How does one binder satisfy a surface that is oily in one place and charged in the next? Our target, a bacterial Gfo/Idh/MocA-like oxidoreductase N-terminal domain-containing protein, offers helices that mix hydrophobic and polar side chains, next to loops where acids and bases sit close together. Covering the nonpolar groups is generally favorable, but each polar group that loses its water needs a new partner.

The binder is an antibody Fv. All structures and binding changes here are computed predictions, and none is confirmed by measurement.

Target sequence: MNNKRLGIGFIGGGFITRFHIQSLLAVRDVDVIGVMSKTLKSAEESADLANQIGVGDNAKAYKSITDMIADPKINALWVCSPNFARIETFEEIANAISSGKR

Starting design: VH: EVQLLESGGGLVQPGGSLRLSCAASGFTIGDYSMSWVRQAPGKGLEWVSSILTFEDLKYYADSVKGRFTISRDNSKNTLYLQMNSLRAEDTAVYYCARMPRTTSDSPEDDEVWGQGTTVTVSS VL: QAVLTQPASLSASPGASASLTCTLRSGLNVGRYRIYWYQQKPGSPPQYLLRYYSDSSKQQGSGVPSRFSGSKDASANAGILLISGLQSEDEADYYCMILDIAKWVFGGGTKLTVL

Computed backbone of the complex, before any changes:
């Protein structure tokens, strides 16, 4: 665990995401790098929270998983989307991986 | 136009209390994180307290923790700073500020500062 | 140990450039921080000038002339505010700031004199 930081991309920008962002204050060597949401404003609010409380490393908001995972600082994804949208989310991840983004 | 106007400053003895107000216009105060920043005479800027949009999380400088309380009343579109157990080193101009946005380049999300209200703590 | 260090004063001639530095203390890496800059004239509140994280992540404040720009010097662990084409109205105090756990951490300020 010497020099490796965990860079999190969140999938989902709602209350659950913001609750988890706040809990990262108690966690070492973790940075929020991105928040993806189909509702860009909710992603913006969640990324802004991460930056405001110091768990973000220039966290940014995204409308697509493909755009978010292009950031090389992201090495983990945290899925906070509703259960009924979970299949759609996995398809987006698979498509982004197939295009060589990660 | 987005504006912030502080009031409630004055002369107070050590150990006394004051409540500062910051009236917002041109935006809804509950939609933005807000801060108090002070400046002692002839000195630099010092952050005092912030209240975030998420769950109204509140943060305080160590120099004021336990003595000052930040709050807001969304129905009056007003931010407050309750200052208790005042000390001479609390003497400053107190500014209300809309906290910097990090994820938007829109001018509507620019940070905004008020004109300040003066607090003098003197025996 | 101050978190942010700024020189107390700087002088420059009209029409020249001034380079104002904001040095982070040892243990902090300027590359991981968004640097905010403010101008303050006597008797007035601070005015937001700009913020800089990288050339692809920066923002100029509304109404702030393009002759004000931000950058970083990684070897010096410092944020930089460059003011080109100095005018007499640029004479002011300049503060840098970073956000650290919802705290606004300010530098001590630089008094810029335009001679």
């Amino acid at each position: 665990m010497n020099n490796k930081r965990l860079g999190i991309g969140f999938i989902g920008g709602g209350f659950i995401t913001r609750f988890h962002i706040q809990s990262l204050l108690a966690v070492r060597d973790v940075d929020v790098i991105g928040v993806m949401s189909k509702t860009l404003k909710s992603a913006e609010e969640s990324a802004d929270l991460a930056n405001q409380i110091g768990v973000g490393d220039n966290a940014k908001a995204y409308k697509s998983i493909t755009d978010m995972i292009a950031d090389p600082k992201i090495n983990a994804l945290w899925v906070c989307s509703p259960n009924f949208a979970r299949i759609e989310t996995f398809e987006e991840i698979a498509n982004a991986i197939s295009s060589g983004k990660r | 136009e987005v504006q912030l106007l502080e009031s409630g400053g004055g002369l107070v003895q050590p150990g006394g209390s004051l409540r500062l107000s910051c009236a917002a216009s041109g935006f809804t105060i509950g939609d933005y994180s807000m801060s108090w920043v002070r400046q002692a005479p002839g000195k630099g800027l010092e952050w005092v307290s912030s209240i975030l949009t998420f769950e109204d999380l509140k943060y305080y400088a160590d120099s004021v923790k336990g003595r000052f309380t930040i709050s807001r009343d969304n129905s009056k579109n007003t931010l407050y700073l309750q200052m208790n157990s005042l000390r001479a080193e609390d003497t400053a101009v107190y500014y209300c500020a809309r906290m910097p946005r990090t994820t938007s380049d829109s001018p509507e999300d620019d940070e905004v500062w008020g004109q300040g209200t003066t607090v003098t703590v003197s025996s | 140990q101050a978190v942010l260090t700024q020189p107390a004063s700087l002088s420059a001639s009209p029409g020249a450039s001034a380079s104002l530095t904001c040095t982070l203390r040892s243990g902090l890496n300027v590359g991981r921080y968004r640097i905010y800059w403010y101008q303050q004239k006597p008797g007035s509140p601070p005015q937001y000038l700009l913020r800089y994280y990288s050339d692809s992540s920066k923002q100029q404040g509304s109404g702030v002339p393009s002759r004000f720009s931000g950058s970083k010097d990684a070897s010096a662990n410092a944020g930089i505010l460059l003011i080109s084409g100095l005018q007499s109205e640029d004479e002011a105090d300049y503060y840098c700031m970073i956000l650290d756990i919802a705290k606004w951490v300010f530098g001590g300020g630089t008094k810029l004199t335009v001679l």

HC and LC mark the binder's heavy and light chains, and numbering is sequential along each chain, with no antibody scheme. Each trial mutates the incumbent, the best design so far.

Problem 1. LC Y53, in CDR-L2, hydrogen-bonds to target D57 and K73 and rests against target N58. Would the LC Y53R variant be expected to bind less well than the incumbent?

Solution. Yes, far weaker binding is predicted. The variant has no reliable modelled pose, so we can only infer a reason: arginine might suit target D57, but it gives up the ring and brings positive charge toward target K73.

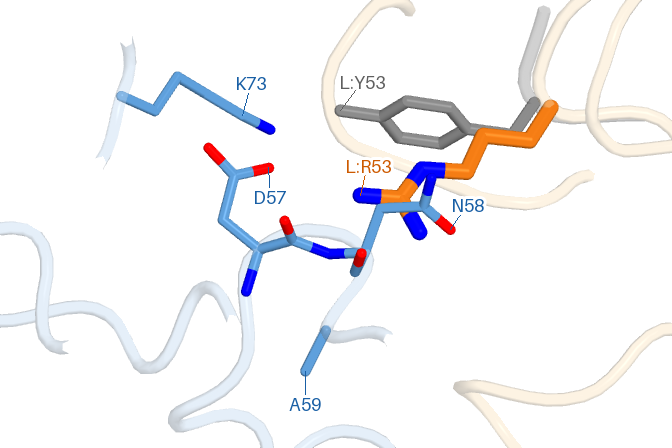
LC Y53R overlaid on the earlier pose, with the old side chain gray, the new one orange, and target D57, N58, A59 and K73 blue. Dashes in these pictures mark polar contacts in a single prediction; the discussion ignores those that don't recur across predictions.

Problem 2. HC F54, in CDR-H2, nestles among the target's helical residues F15, R18, F19 and L49. If you try HC F54R, what outcome do you anticipate?

Solution. A large predicted decline, with no dependable placement of the binder. A charged group is probably a poor substitute for a ring in this largely hydrophobic patch, especially beside target R18.

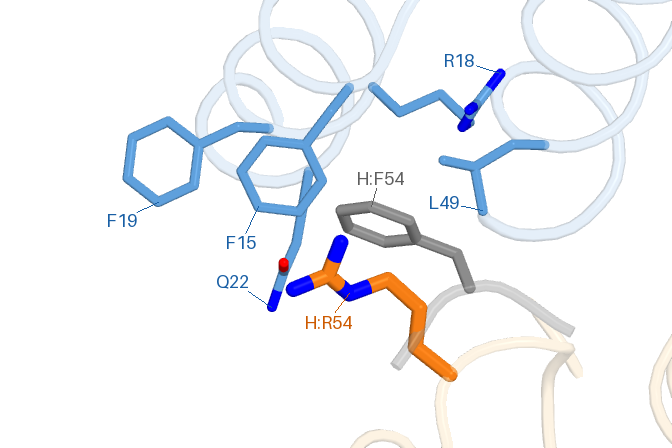
HC F54R overlaid on the earlier pose, with target F15, R18, F19, Q22 and L49.

Problem 3. LC R32, in CDR-L1, forms salt bridges with target D31 and D57 while lying against the like-charged target R5. Can you tell me how binding shifts, if at all, with LC R32L?

Solution. It is predicted to shift downward. The new contacts are uncertain, but leucine cannot form salt bridges, and their loss likely outweighs any relief from repulsion.

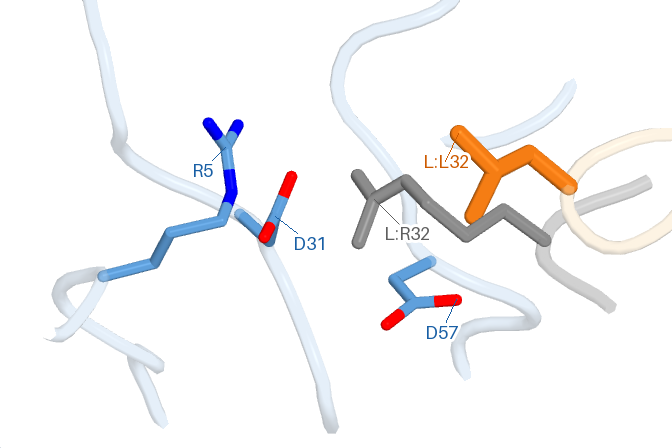
LC R32L with target R5, D31 and D57.

Problem 4. Return to LC Y53 and its partners, target D57, N58 and K73. Is the binder predicted to bind better with LC Y53H?

Solution. No, about the same in the prediction, so the incumbent stays. Histidine keeps the hydrogen bond to target D57 and the contact with target N58. The bond to target K73 disappears, suggesting that it is dispensable here.

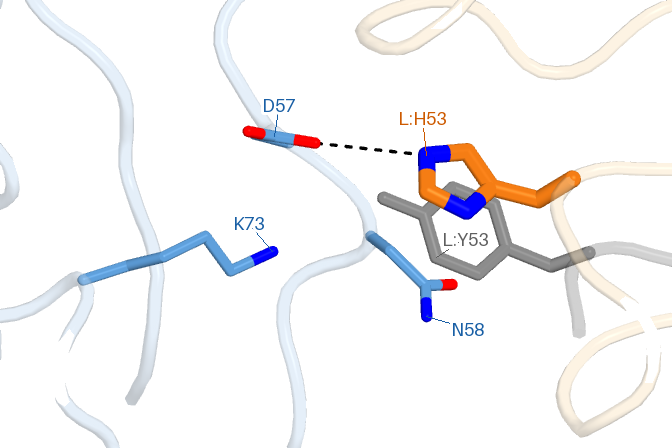
LC Y53H with target D57, N58 and K73.

Problem 5. LC R32 has both target R5 and the acidic target D31 and D57 as neighbors. Would you expect a charge reversal, LC R32E, to loosen the binder's hold?

Solution. Yes, the predicted hold loosens greatly, and no trustworthy pose emerges. Glutamate could attract target R5, but repulsion from the acids plausibly dominates.

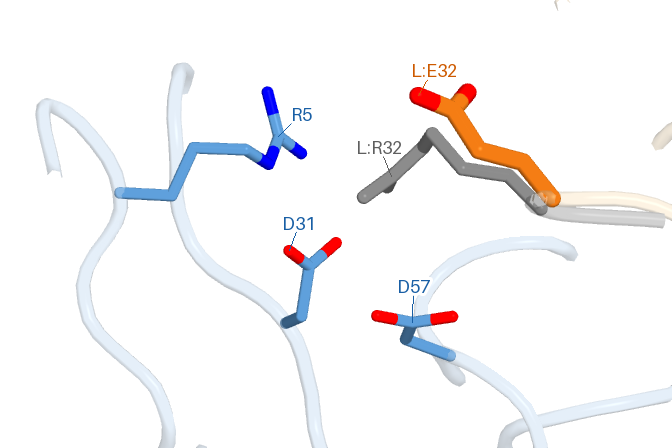
LC R32E with target R5, D31 and D57.

Problem 6. HC L52, in CDR-H2, only grazes target L49, Q52 and I53. Would weaker binding be expected from HC L52W?

Solution. Yes, much weaker binding is predicted. Without a settled pose, contacts cannot explain it. Perhaps the bulky indole finds no room against the helix: light contact need not mean empty space.

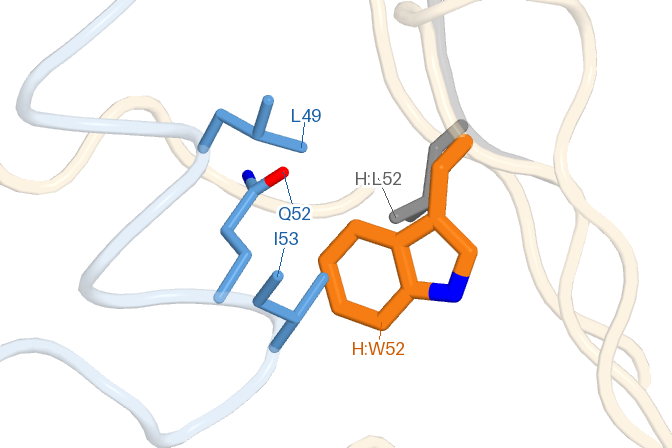
HC L52W with target L49, Q52 and I53.

Problem 7. LC R34, in CDR-L1, hydrogen-bonds to N58 in a target loop. If you try LC R34G, what do you anticipate for binding?

Solution. A predicted improvement, and this variant becomes the incumbent. The glycine backbone bonds to target D57. Elsewhere, HC T103 gains hydrogen bonds to target D48 and LC A102 meets target L25, while LC Y53 loses its bonds to target D57 and K73. Removing the long, charged side chain may let the whole interface settle differently.

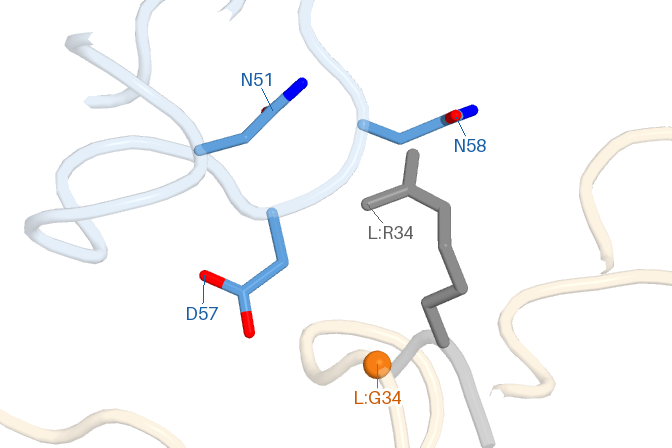
LC R34G with target N51, D57 and N58.

Problem 8. LC A102, in CDR-L3, now touches target L25 and shares a backbone hydrogen bond with target I53. How does binding shift, if at all, with LC A102E?

Solution. Computed binding shifts downward. Both contacts survive, but LC G34 loses its bond to target D57, and HC R101 comes near the like-charged target K41. Placing a carboxylate against leucine probably carries a cost as well.

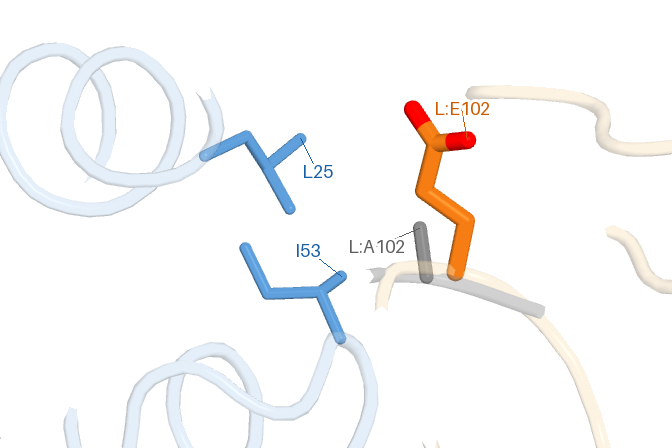
LC A102E with target L25 and I53.

Problem 9. LC G34 reaches target D57 through its backbone. Is the binder expected to bind better with LC G34L?

Solution. No, predicted binding is about the same, and glycine stays. Leucine makes no lasting target contact, but LC R32 leans on target D57 and LC Y53 regains its bonds to target D57 and K73. The gains and the loss may cancel.

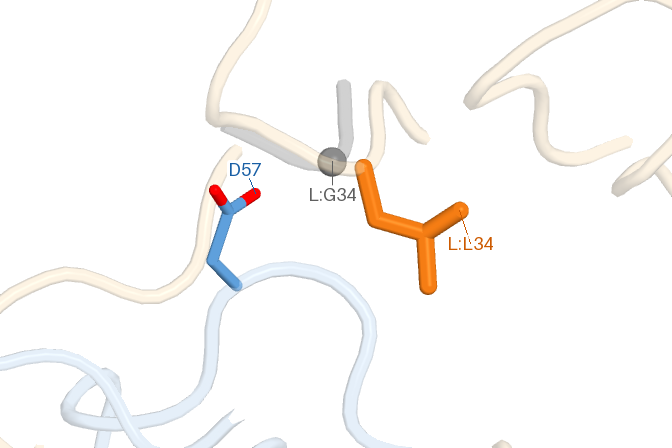
LC G34L with target D57.

Problem 10. LC S56, in CDR-L2, makes only glancing contact with target K60. Would you expect LC S56W to loosen the hold?

Solution. Yes, it is predicted to loosen. Tryptophan also merely brushes target K60, so the contacts leave this decline unexplained.

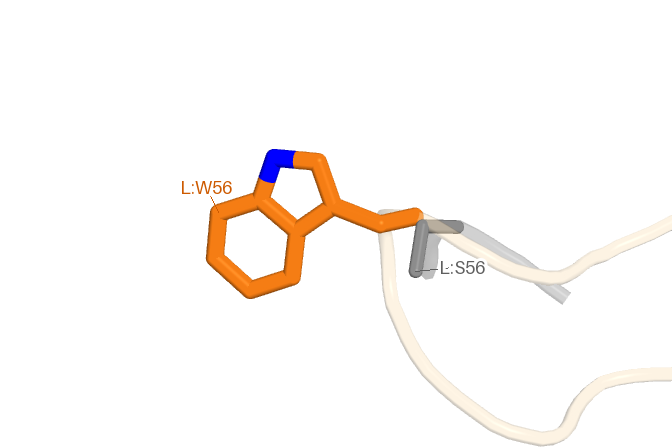
LC S56W, with no target residue near enough to be drawn.

Problem 11. In the incumbent, LC R32 lies against target R5 and forms a salt bridge with target D31. Would the LC R32S variant be expected to bind less well?

Solution. Yes, weaker binding is predicted. Serine scarcely reaches target R5, and the missing salt bridge is a likely cause. Neighbors shift too: LC S57 trades target N58 for D57, LC Y53 leaves target N58, and LC G34 loses its bond to target D57, although LC L99 gains contact with target G54.

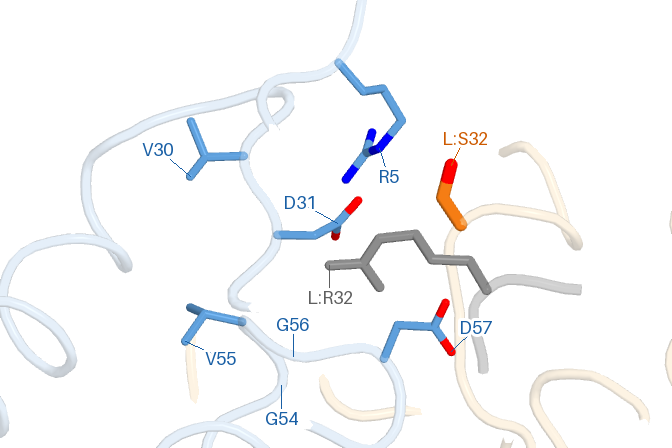
LC R32S with target R5, V30, D31 and G54 through D57.

Problem 12. HC E55, in CDR-H2, rests against target F15. If you try HC E55D, what outcome do you anticipate?

Solution. A predicted decline. Aspartate holds no steady contact, HC T103 exchanges its hydrogen bonds to target D48 for the backbone of target E44, and HC R101 approaches target K41. Since the charge is unchanged, glutamate's extra methylene probably supplies useful reach.

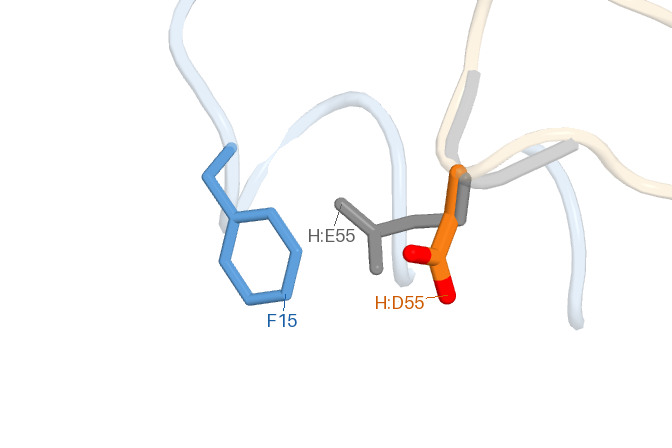
HC E55D with target F15.

Problem 13. LC L99, in CDR-L3, sits against target Q52. Can you tell me how binding shifts, if at all, with LC L99I?

Solution. It shifts upward in the prediction, and the mutation joins LC R34G in the incumbent. Isoleucine touches both target Q52 and I53, and LC A102 also gains packing against target I53. Branching closer to the backbone seems to fit this end of the helix better.

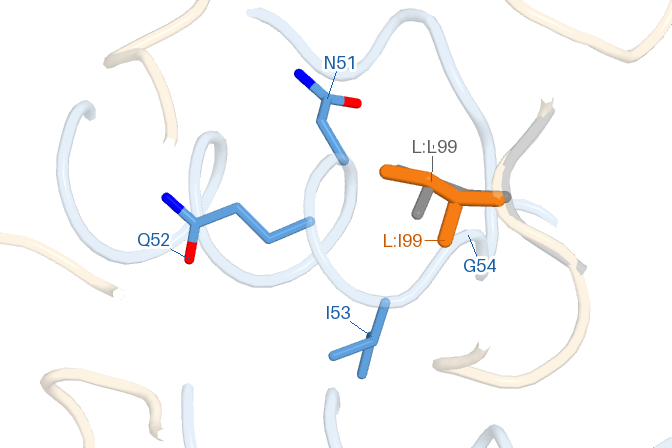
LC L99I with target N51, Q52, I53 and G54.

Problem 14. The backbone of LC G34 still bonds to target D57. Is the binder predicted to bind better with LC G34Q?

Solution. Yes, better binding is predicted, and the new incumbent carries LC Q34 with LC I99. Glutamine itself only skims target N58. However, LC R32 gains a bond to the backbone of target G56 and contact with target D57, and LC Y53 bonds to target D57 again, while LC R51 loses its bond to that residue's backbone. The benefit may therefore come through better-placed neighbors.

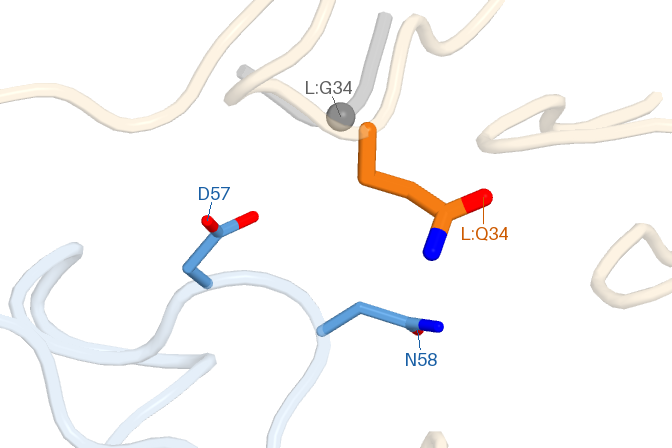
LC G34Q with target D57 and N58.

Problem 15. LC Y53 now hydrogen-bonds to target D57 and K73 and lies against target D57 and N58. Would you expect LC Y53N to loosen the hold?

Solution. Yes, the modelled hold loosens greatly. Asparagine keeps only the bond to target D57. Contacts elsewhere rearrange, with LC R32 withdrawing from target G56 and D57 toward R5. Since histidine is tolerated, albeit in an earlier incumbent, while arginine and asparagine are not, packing by a ring probably matters.

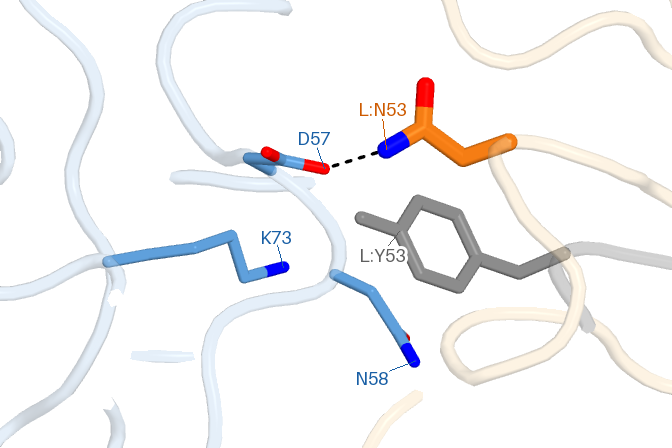
LC Y53N with target D57, N58 and K73.

Problem 16. LC R32, still near target R5, now pairs with target D31, bonds to the backbone of target G54 and G56, and touches target D57. In this setting, would the LC R32E variant be expected to bind less well than the incumbent?

Solution. Yes, far weaker binding is predicted. Glutamate does form a salt bridge with target R5, and HC T102 gains packing against target N51, but arginine's network is gone. The new ion pair apparently cannot repay that loss.

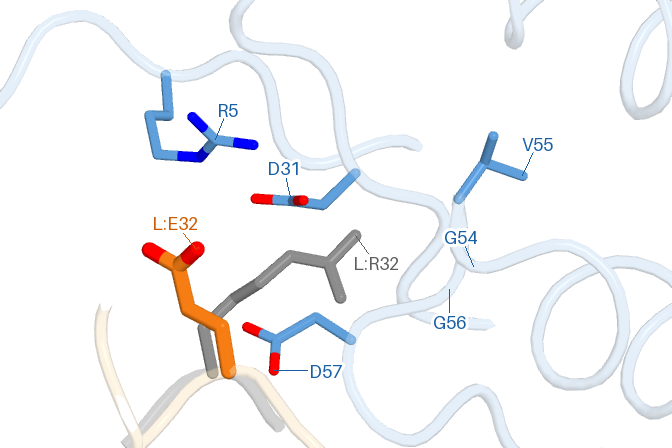
LC R32E with target R5, D31 and G54 through D57.

The best design overall is the incumbent from trial 14. It differs from the start by LC R34Q, reached through glycine, and LC L99I. It is predicted to bind far better than the start, with a confidently modelled interface.

Final design: VH: EVQLLESGGGLVQPGGSLRLSCAASGFTIGDYSMSWVRQAPGKGLEWVSSILTFEDLKYYADSVKGRFTISRDNSKNTLYLQMNSLRAEDTAVYYCARMPRTTSDSPEDDEVWGQGTTVTVSS VL: QAVLTQPASLSASPGASASLTCTLRSGLNVGRYQIYWYQQKPGSPPQYLLRYYSDSSKQQGSGVPSRFSGSKDASANAGILLISGLQSEDEADYYCMIIDIAKWVFGGGTKLTVL

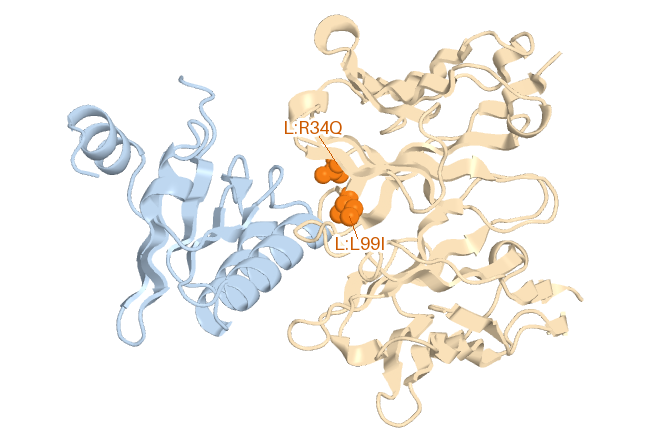
The whole final complex, with the target pale blue, the binder pale orange, and the changed side chains, LC Q34 and I99, as orange spheres.

What, then, does this target want? At the patch around target F15, F19 and L49, the predictions favor the hydrophobic ring of HC F54, with the reach of glutamate beside it at HC 55. Around target L25 and I53, they favor nonpolar packing from isoleucine at LC 99 and alanine at LC 102. HC S33, T102 and T103 supply modelled hydrogen bonds to the helix bearing target D48, N51 and Q52, though no trial tests them directly.

Along the target loop from G54 to N58, the predictions favor a hydrogen-bonding ring at LC 53 and arginine at LC 32, which pairs with target D31 despite the nearby target R5. At LC 34 they prefer the neutral residues tried to arginine, with glutamine in the best design, apparently for its effect on neighboring contacts.

They disfavor reversing or removing the charge at LC 32, introducing arginine at HC 54 or glutamate at LC 102, losing the ring at LC 53, shortening HC E55, and placing tryptophan at the lightly touching HC 52 or LC 56.